Nanobody variants against Gp65

The target was Gp65, with the sequence: MGRSRYVVSAYLYFDLKDVADPVAKMAVRRNEALEGNRFIAFPGCPLEGIELEDGQIEMRFPRGEEIRTVLINWLMYWGTPFRVLP

The starting nanobody, numbered sequentially along its chain, was: EVKLVESGGGLVQPGGSLRLSCAASGGLFEFAIMGWYRQTPGKQRDLVADILSAGYTRYGDSVKGRFTISRDNTKNTVYLQMNSLKPEDTAVYYCARKGAEISGGVVRPYYYWGQGTQVTVSS

Modelled complex:
Amino acid sequence: MGRSRYVVSAYLYFDLKDVADPVAKMAVRRNEALEGNRFIAFPGCPLEGIELEDGQIEMRFPRGEEIRTVLINWLMYWGTPFRVLP
Amino acid sequence: EVKLVESGGGLVQPGGSLRLSCAASGGLFEFAIMGWYRQTPGKQRDLVADILSAGYTRYGDSVKGRFTISRDNTKNTVYLQMNSLKPEDTAVYYCARKGAEISGGVVRPYYYWGQGTQVTVSS
């Protein structure tokens, strides 16, 4: 018997090109030398994302209700379309 | 738990000033979208101003240039400085923190509200 789909880890995705200019221009990047991950942090966003080669930003979809709400509100405030995928 | 307590309302003459304060509880205040809304009898609550945790602000058209929203993350407090007050600004002012519900994959915004504080602009 599989677990409930509501307890499975999920990831949130949005395209960097959809991020409003003022926010995108103030993003802070850092690269990890070991695995080559390109981390990106946005003003007002509670989590770092990973910048993928195709221009998507990947973030782990938080399980905690409060931080999840803040992240979603940040996306909605700027009008950034996003997807939550398994 | 999110709790919001407004203060600073009152009676003031046209052209006067008031400063509203909203003391907030709840975690992640520095990342929260906080706002002020106002309501007159028989009407829906209207956006006066909101502020994203990074200091980005938006204002309703009728208050632009006269009102200033600000926040102090060390005190978990949001302020509304209201200058050049007009009788049309008379309303109950509510502090708000934007929340969201997620049910069945649908995201719905909702708000945590304070109790409201009355502002009356009258000679």

All structures and binding effects described here were computed, and would have to be confirmed by experiment.

The first mutant, G99L in CDR3, scored below the starting design. Neither sequence could be placed on the target with confidence, so no contacts were available to explain the cost of replacing glycine with leucine. The starting design remained the incumbent, the best design so far and the parent of the next mutant.

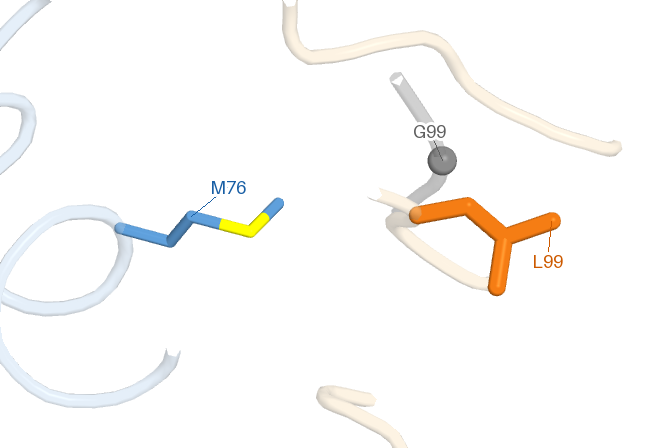
G99L near target M76, with the old binder laid onto the new pose (old side chain gray, new one orange, target residues blue). Each close-up shows one of several predicted models, with close polar atoms joined by dashes; the text follows the consensus of the predictions, so the two can differ.

Combining F31Y in CDR1 with L52A in CDR2 greatly improved predicted binding, and this mutant became the incumbent. The nanobody now took up a well-defined position, with Y31 against target G44, C45, P46 and V70, and A52 against target Y77. The smaller residue at 52 may have made room for that tyrosine, although this comparison could not separate the two mutations.

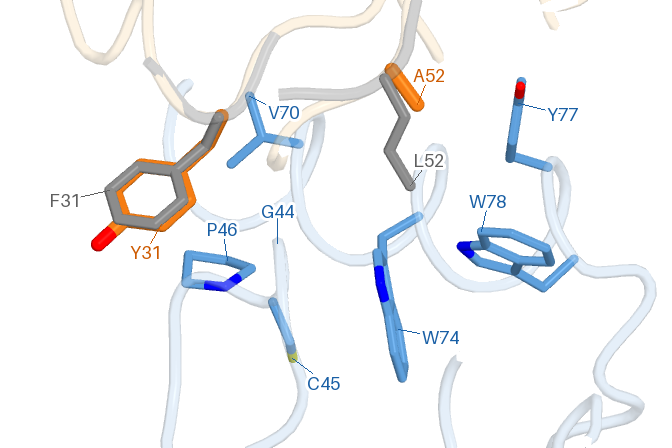
F31Y and L52A with target G44, C45, P46, V70, W74, Y77 and W78.

K98R in CDR3 left predicted binding essentially unchanged and was not kept. K98 had formed a backbone hydrogen bond to target N73, whereas arginine only grazed target T69, N73 and Y77. The positive charge was conserved, and a new hydrogen bond from binder R58 to target Y77 may have offset the lost one.

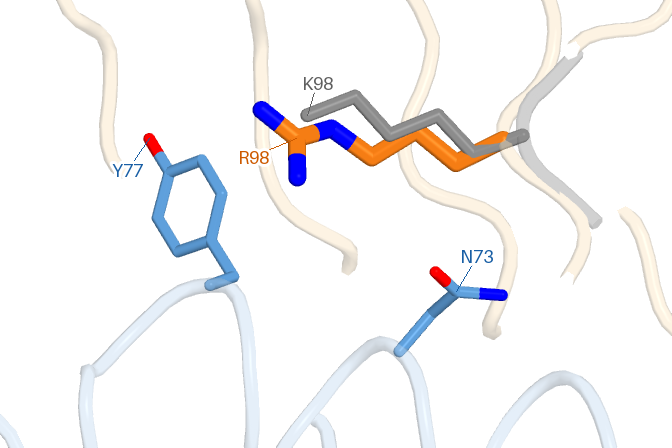
K98R with target N73 and Y77.

G99R was predicted to be very harmful. The glycine had lain in light contact with T69 and N73 of a target helix, and with arginine there the nanobody could no longer be placed reliably. A long, charged side chain probably did not fit so close to the helix.

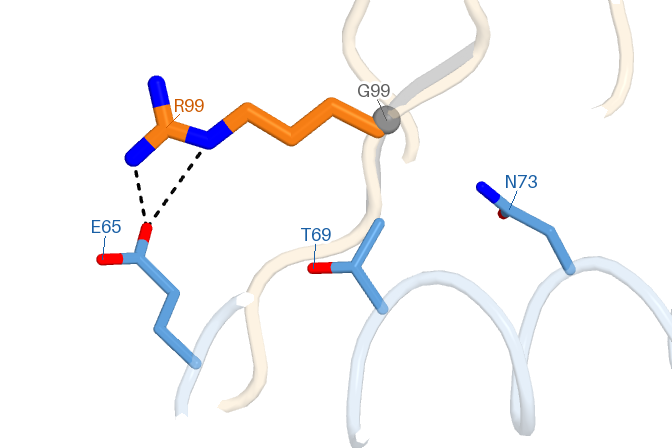
G99R with target E65, T69 and N73.

With S53G in CDR2, the modelled interaction got stronger, and the mutation was carried forward. Serine had rested against target G44 and hydrogen-bonded to its backbone, while glycine kept only a faint contact. These losses did not explain the gain, though glycine may have let the binder loop adopt a more comfortable conformation.

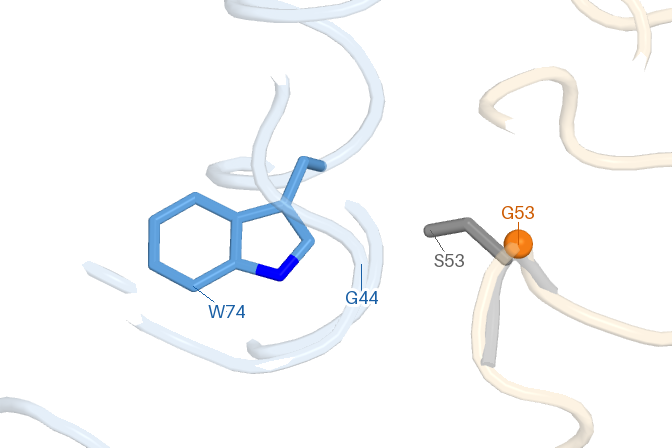
S53G with target G44 and W74.

The CDR1 mutant Y31L scored far below the incumbent. The tyrosine had spanned target loop residues G44, C45 and P46 and the helical V70, but leucine gave no dependable model of the complex. Hydrophobicity alone seemed insufficient at a site that had accommodated a broad, flat ring.

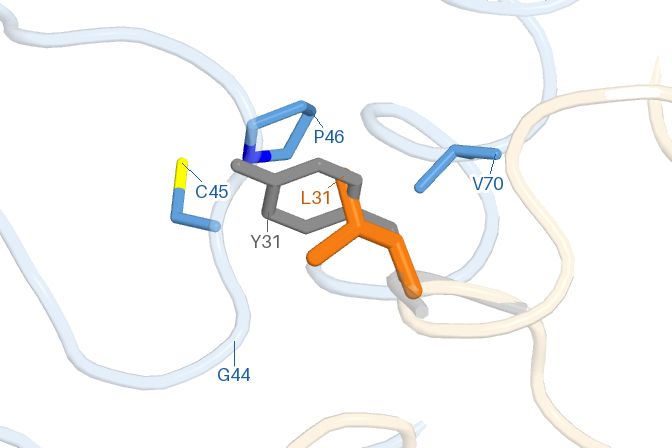
Y31L with target G44, C45, P46 and V70.

P109E in CDR3 was predicted to be helpful and joined the incumbent. Glutamate preserved the proline's packing against target M76 and added a hydrogen bond to target N73, plausibly because it offered both a nonpolar stem and a polar tip. The backbone hydrogen bond to N73 also passed from binder K98 to G99, and binder Y56 gained contact with target V23.

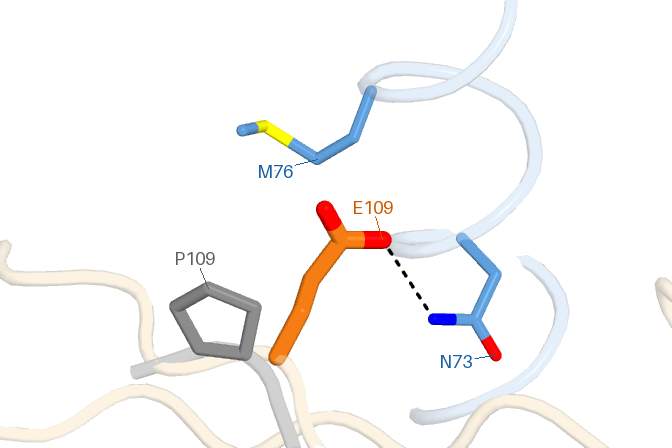
P109E with target N73 and M76.

Together, L28T in CDR1 and I102S in CDR3 sharply reduced predicted binding. L28 had lain against target E66, I67 and V70, and I102 against target F61 and I72, whereas the mutant had no trustworthy placement. Smaller, polar side chains presumably covered these largely hydrophobic patches poorly, but the share of each mutation was unresolved.

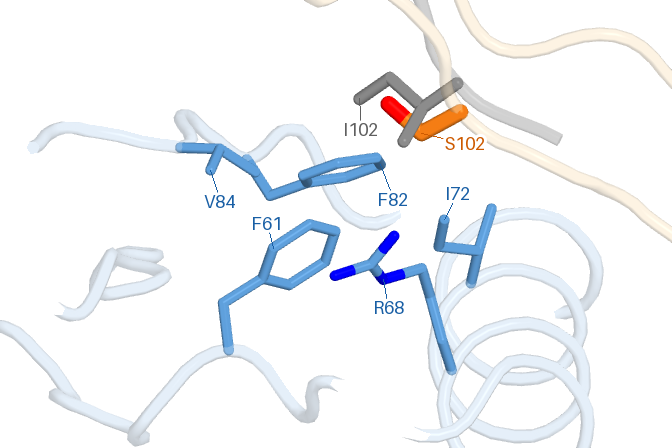
I102S with target F61, R68, I72, F82 and V84.

Pairing Y56I in CDR2 with K98W in CDR3 made the modelled interaction much weaker. Isoleucine touched target P22, M26 and W78 but lacked the tyrosine's hydrogen bond to the P22 backbone and its contacts with V23 and P43. Tryptophan pressed against target N73, M76 and Y77, where lysine had made little contact. Binder A100 meanwhile lost its hold on target T69 and I72 and bonded to N73 instead. New contacts, including those of binder D50 and R58 with target Y77, evidently did not compensate, and either mutation could have been responsible.

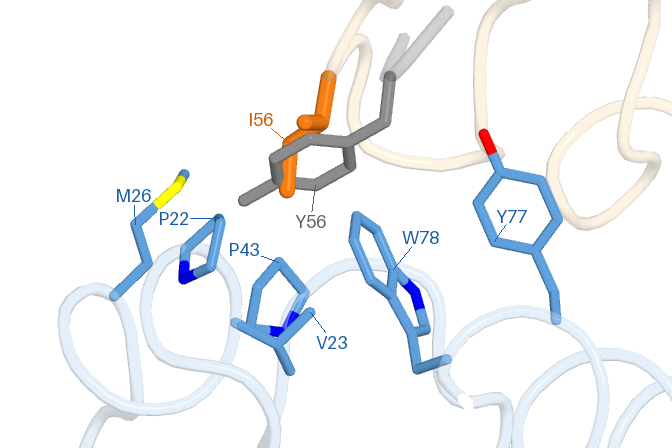
Y56I with target P22, V23, M26, P43, Y77 and W78.

A32D in CDR1 was expected to hurt badly. Alanine had just reached target V70, and with aspartate the binding geometry became uncertain. A likely cause was the cost of confining a charged group beside a nonpolar side chain.

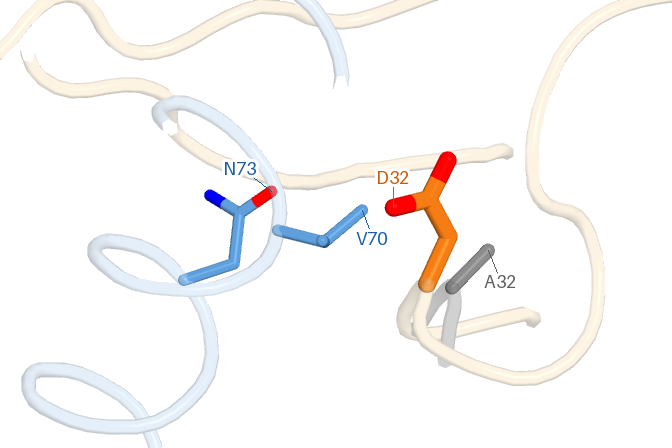
A32D laid onto the earlier design's pose, with target V70 and N73.

The charge reversal K98E also scored far below the incumbent. Lysine had only brushed target T69 and N73, so its direct contacts hardly explained why the mutant lacked a reliable pose. Since arginine had been tolerated, positive charge here may have supported the shape of CDR3 or its electrostatic match to the target.

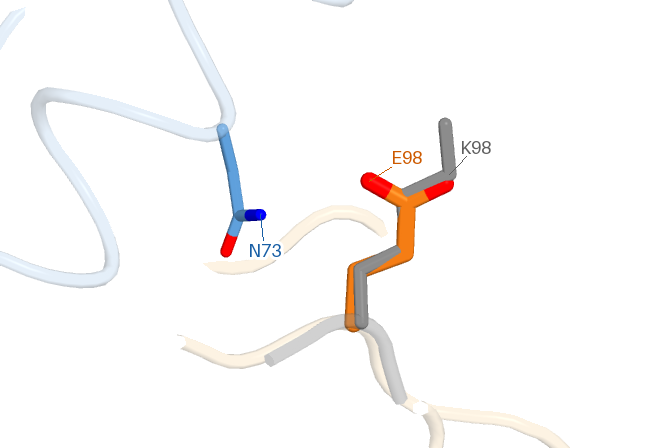
K98E laid onto the earlier design's pose, with target N73.

Y31W was predicted to be harmless, but offered no advantage and was not adopted. Tryptophan met the same target residues as tyrosine, namely G44, C45, P46 and V70, although binder V107 lost contact with target I72. The site appeared to have room for a larger aromatic ring.

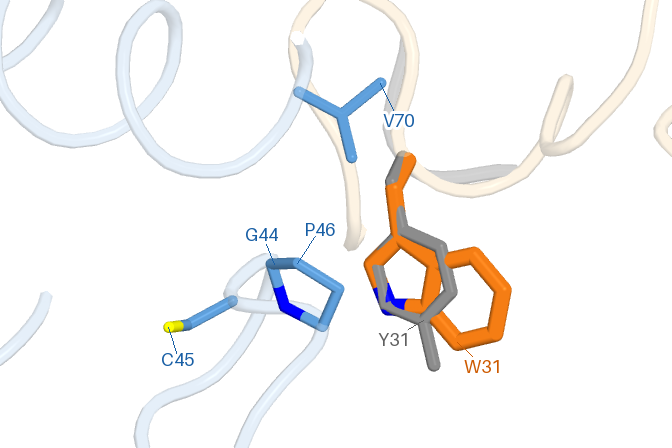
Y31W with target G44, C45, P46 and V70.

Predicted binding was reduced by A32L. Despite its size, leucine made no more than the alanine's marginal contact with target V70, and binder V107 parted from target I72. That loss had been tolerated in Y31W, so the contacts gave no clear explanation. Taken with A32D, the result suggested that position 32 favored a small residue and tolerated bulk better than negative charge.

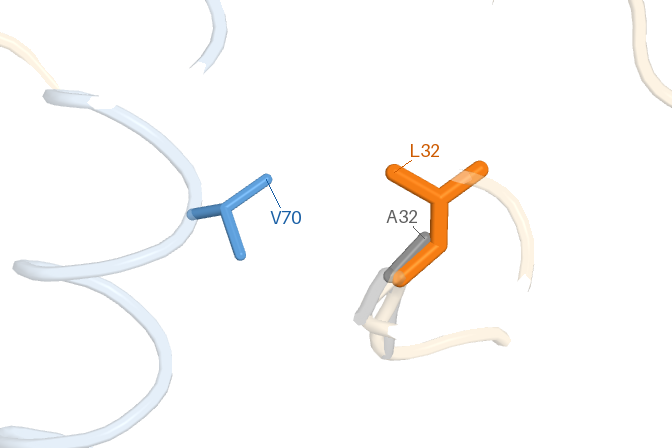
A32L with target V70.

The mutant I102Y scored about level with the incumbent, which was retained. Tyrosine kept the isoleucine's contacts with target F61 and I72 and extended to V84. Elsewhere, binder A100 gained packing against target T69, while binder Y56 lost target V23. This hydrophobic patch seemed to accept an aliphatic or an aromatic partner about equally.

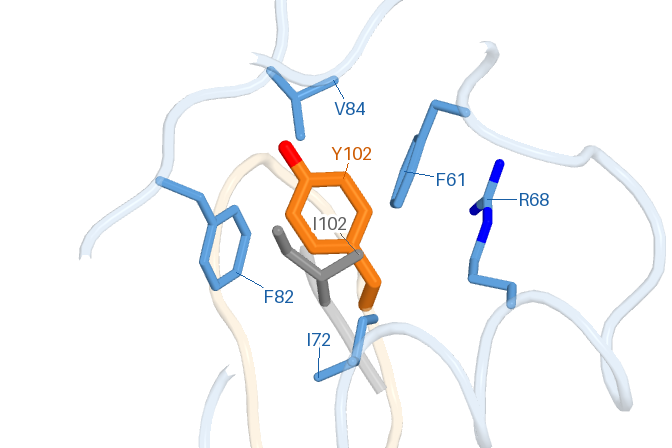
I102Y with target F61, R68, I72, F82 and V84.

The modelled interaction became far weaker when Y56F was combined with G99D. Lacking the hydroxyl, F56 lost the hydrogen bond to the target P22 backbone and settled against M26, P43 and W78. D99 leaned on target T69 and gave up the glycine's backbone bond to N73. The backbones of binder K98 and A100 bonded to N73 instead, but binder E109 lost both target N73 and M76. With two regions disturbed, neither mutation could be singled out.

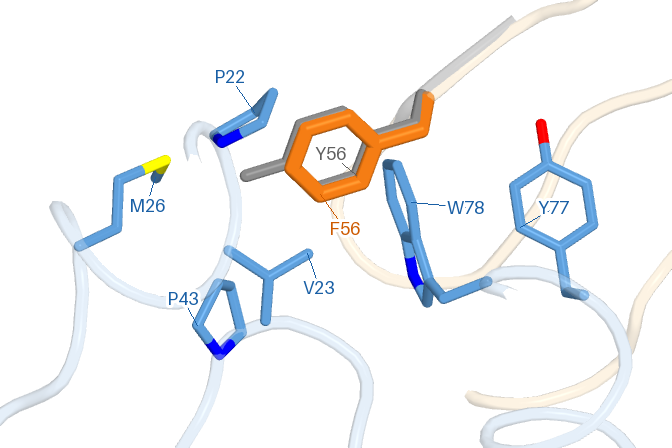
Y56F with target P22, V23, M26, P43, Y77 and W78.

A52N together with K98R was predicted to be harmful. Asparagine still lay against target Y77, and arginine remained peripheral, but binder Y31 lost target G44, and binder Y56 lost target V23 and P43 while gaining a backbone bond to Y77. Because K98R alone had been neutral in an earlier incumbent, the larger, polar residue at 52 was the likelier cause.

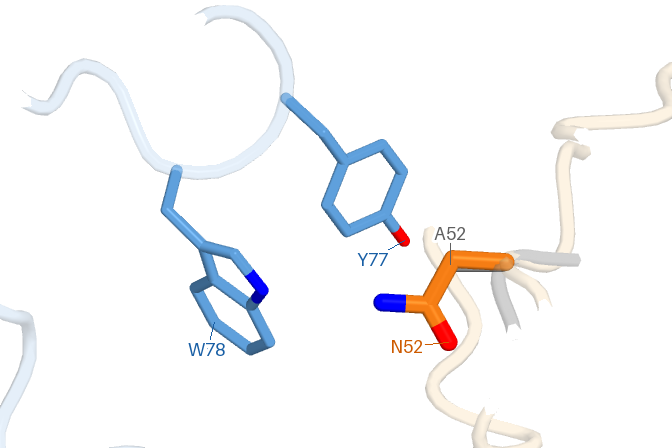
A52N with target Y77 and W78.

Y56N greatly reduced predicted binding. Tyrosine had fitted among target P22, V23, P43 and W78 while hydrogen-bonding to the P22 backbone, and no convincing complex emerged with asparagine. Although also able to form hydrogen bonds, asparagine probably lacked both the reach and the nonpolar surface of the ring.

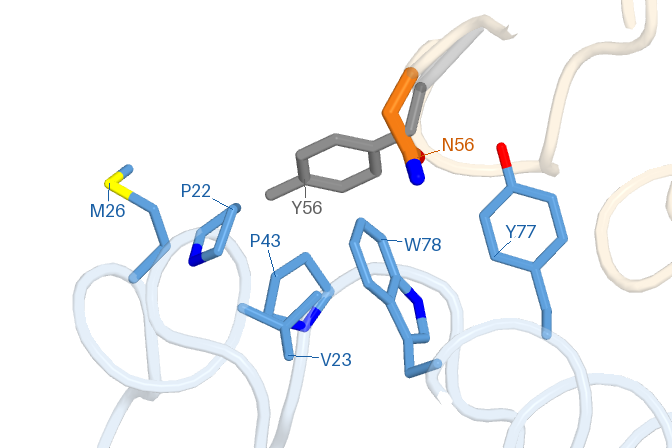
Y56N laid onto the earlier design's pose, with target P22, V23, M26, P43, Y77 and W78.

After the reversion Y31F, predicted binding was about the same, and the incumbent kept its tyrosine. Phenylalanine reproduced the contacts with target G44, C45, P46 and V70, so the hydroxyl appeared dispensable. This pointed to L52A as the main source of the earlier gain from F31Y and L52A, although the background had since changed.

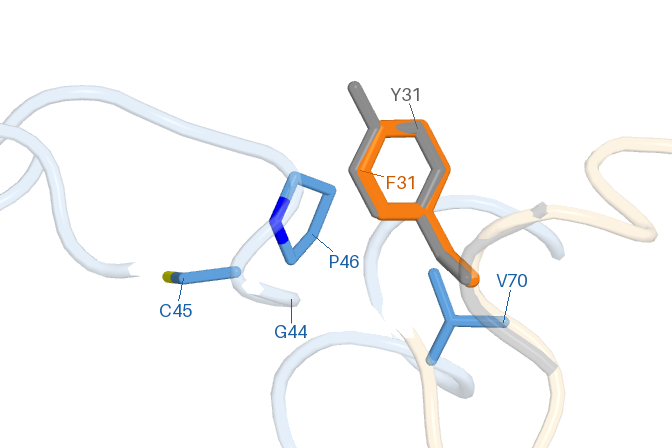
Y31F with target G44, C45, P46 and V70.

Y56K was expected to hurt severely. The nanobody adopted a different pose, in which lysine hydrogen-bonded to the backbones of target D18 and G79 and lay against G79. These polar contacts were apparently a poor substitute for the tyrosine's fit among target P22, V23, P43 and W78.

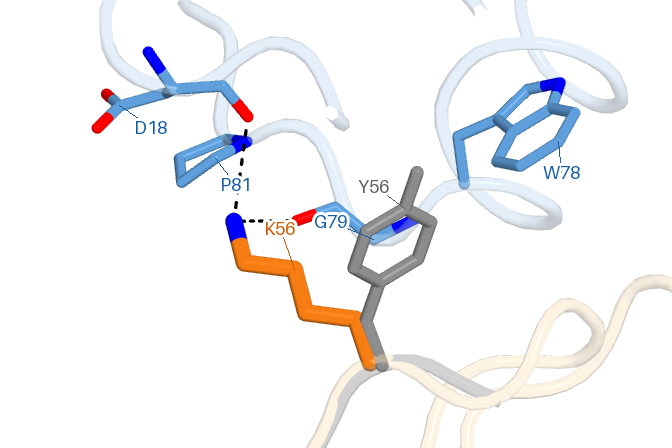
Y56K with target D18, W78, G79 and P81, the old binder laid onto the new pose.

The best design overall carried F31Y, L52A, S53G and P109E, scored far above the start and had a confidently predicted interface. Its sequence was: EVKLVESGGGLVQPGGSLRLSCAASGGLFEYAIMGWYRQTPGKQRDLVADIAGAGYTRYGDSVKGRFTISRDNTKNTVYLQMNSLKPEDTAVYYCARKGAEISGGVVREYYYWGQGTQVTVSS

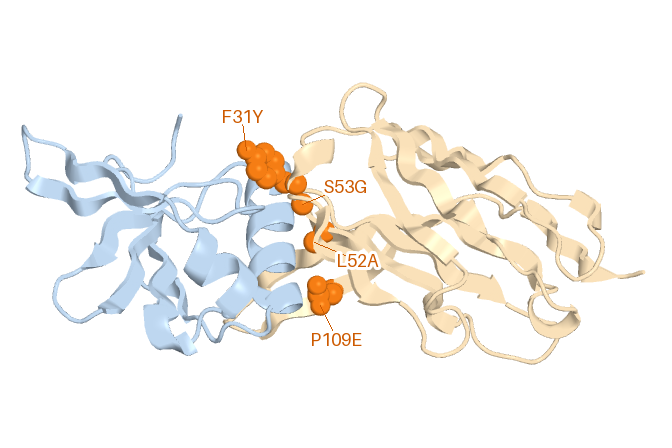
The whole final complex, with the target pale blue, the binder pale orange and the side chains that differ from the start as orange spheres.

The predictions favored a binder that covered the target's helical surface from E66 to W78 with nonpolar side chains and a few well-placed hydrogen bonds. In CDR1, this meant an aromatic ring at 31 against target G44 to P46 and V70, alanine at 32, and L28 and I33 along the helix. In CDR2, it meant a small residue at 52 beside target Y77, glycine at 53, and tyrosine at 56, which combined ring packing with a hydrogen bond to the target P22 backbone. In CDR3, the models favored lysine or arginine at 98, glycine at 99 and glutamate at 109, the latter two bonding to target N73. Isoleucine or tyrosine at 102 covered target F61 and I72, with binder A100 and V107 also meeting I72.

The predictions argued against leucine at 31, bulk or negative charge at 32, negative charge at 98, large side chains at 99 and replacement of the tyrosine at 56. Larger residues at 52 and small polar residues at 28 and 102 also appeared unfavorable, although that evidence came only from paired mutations.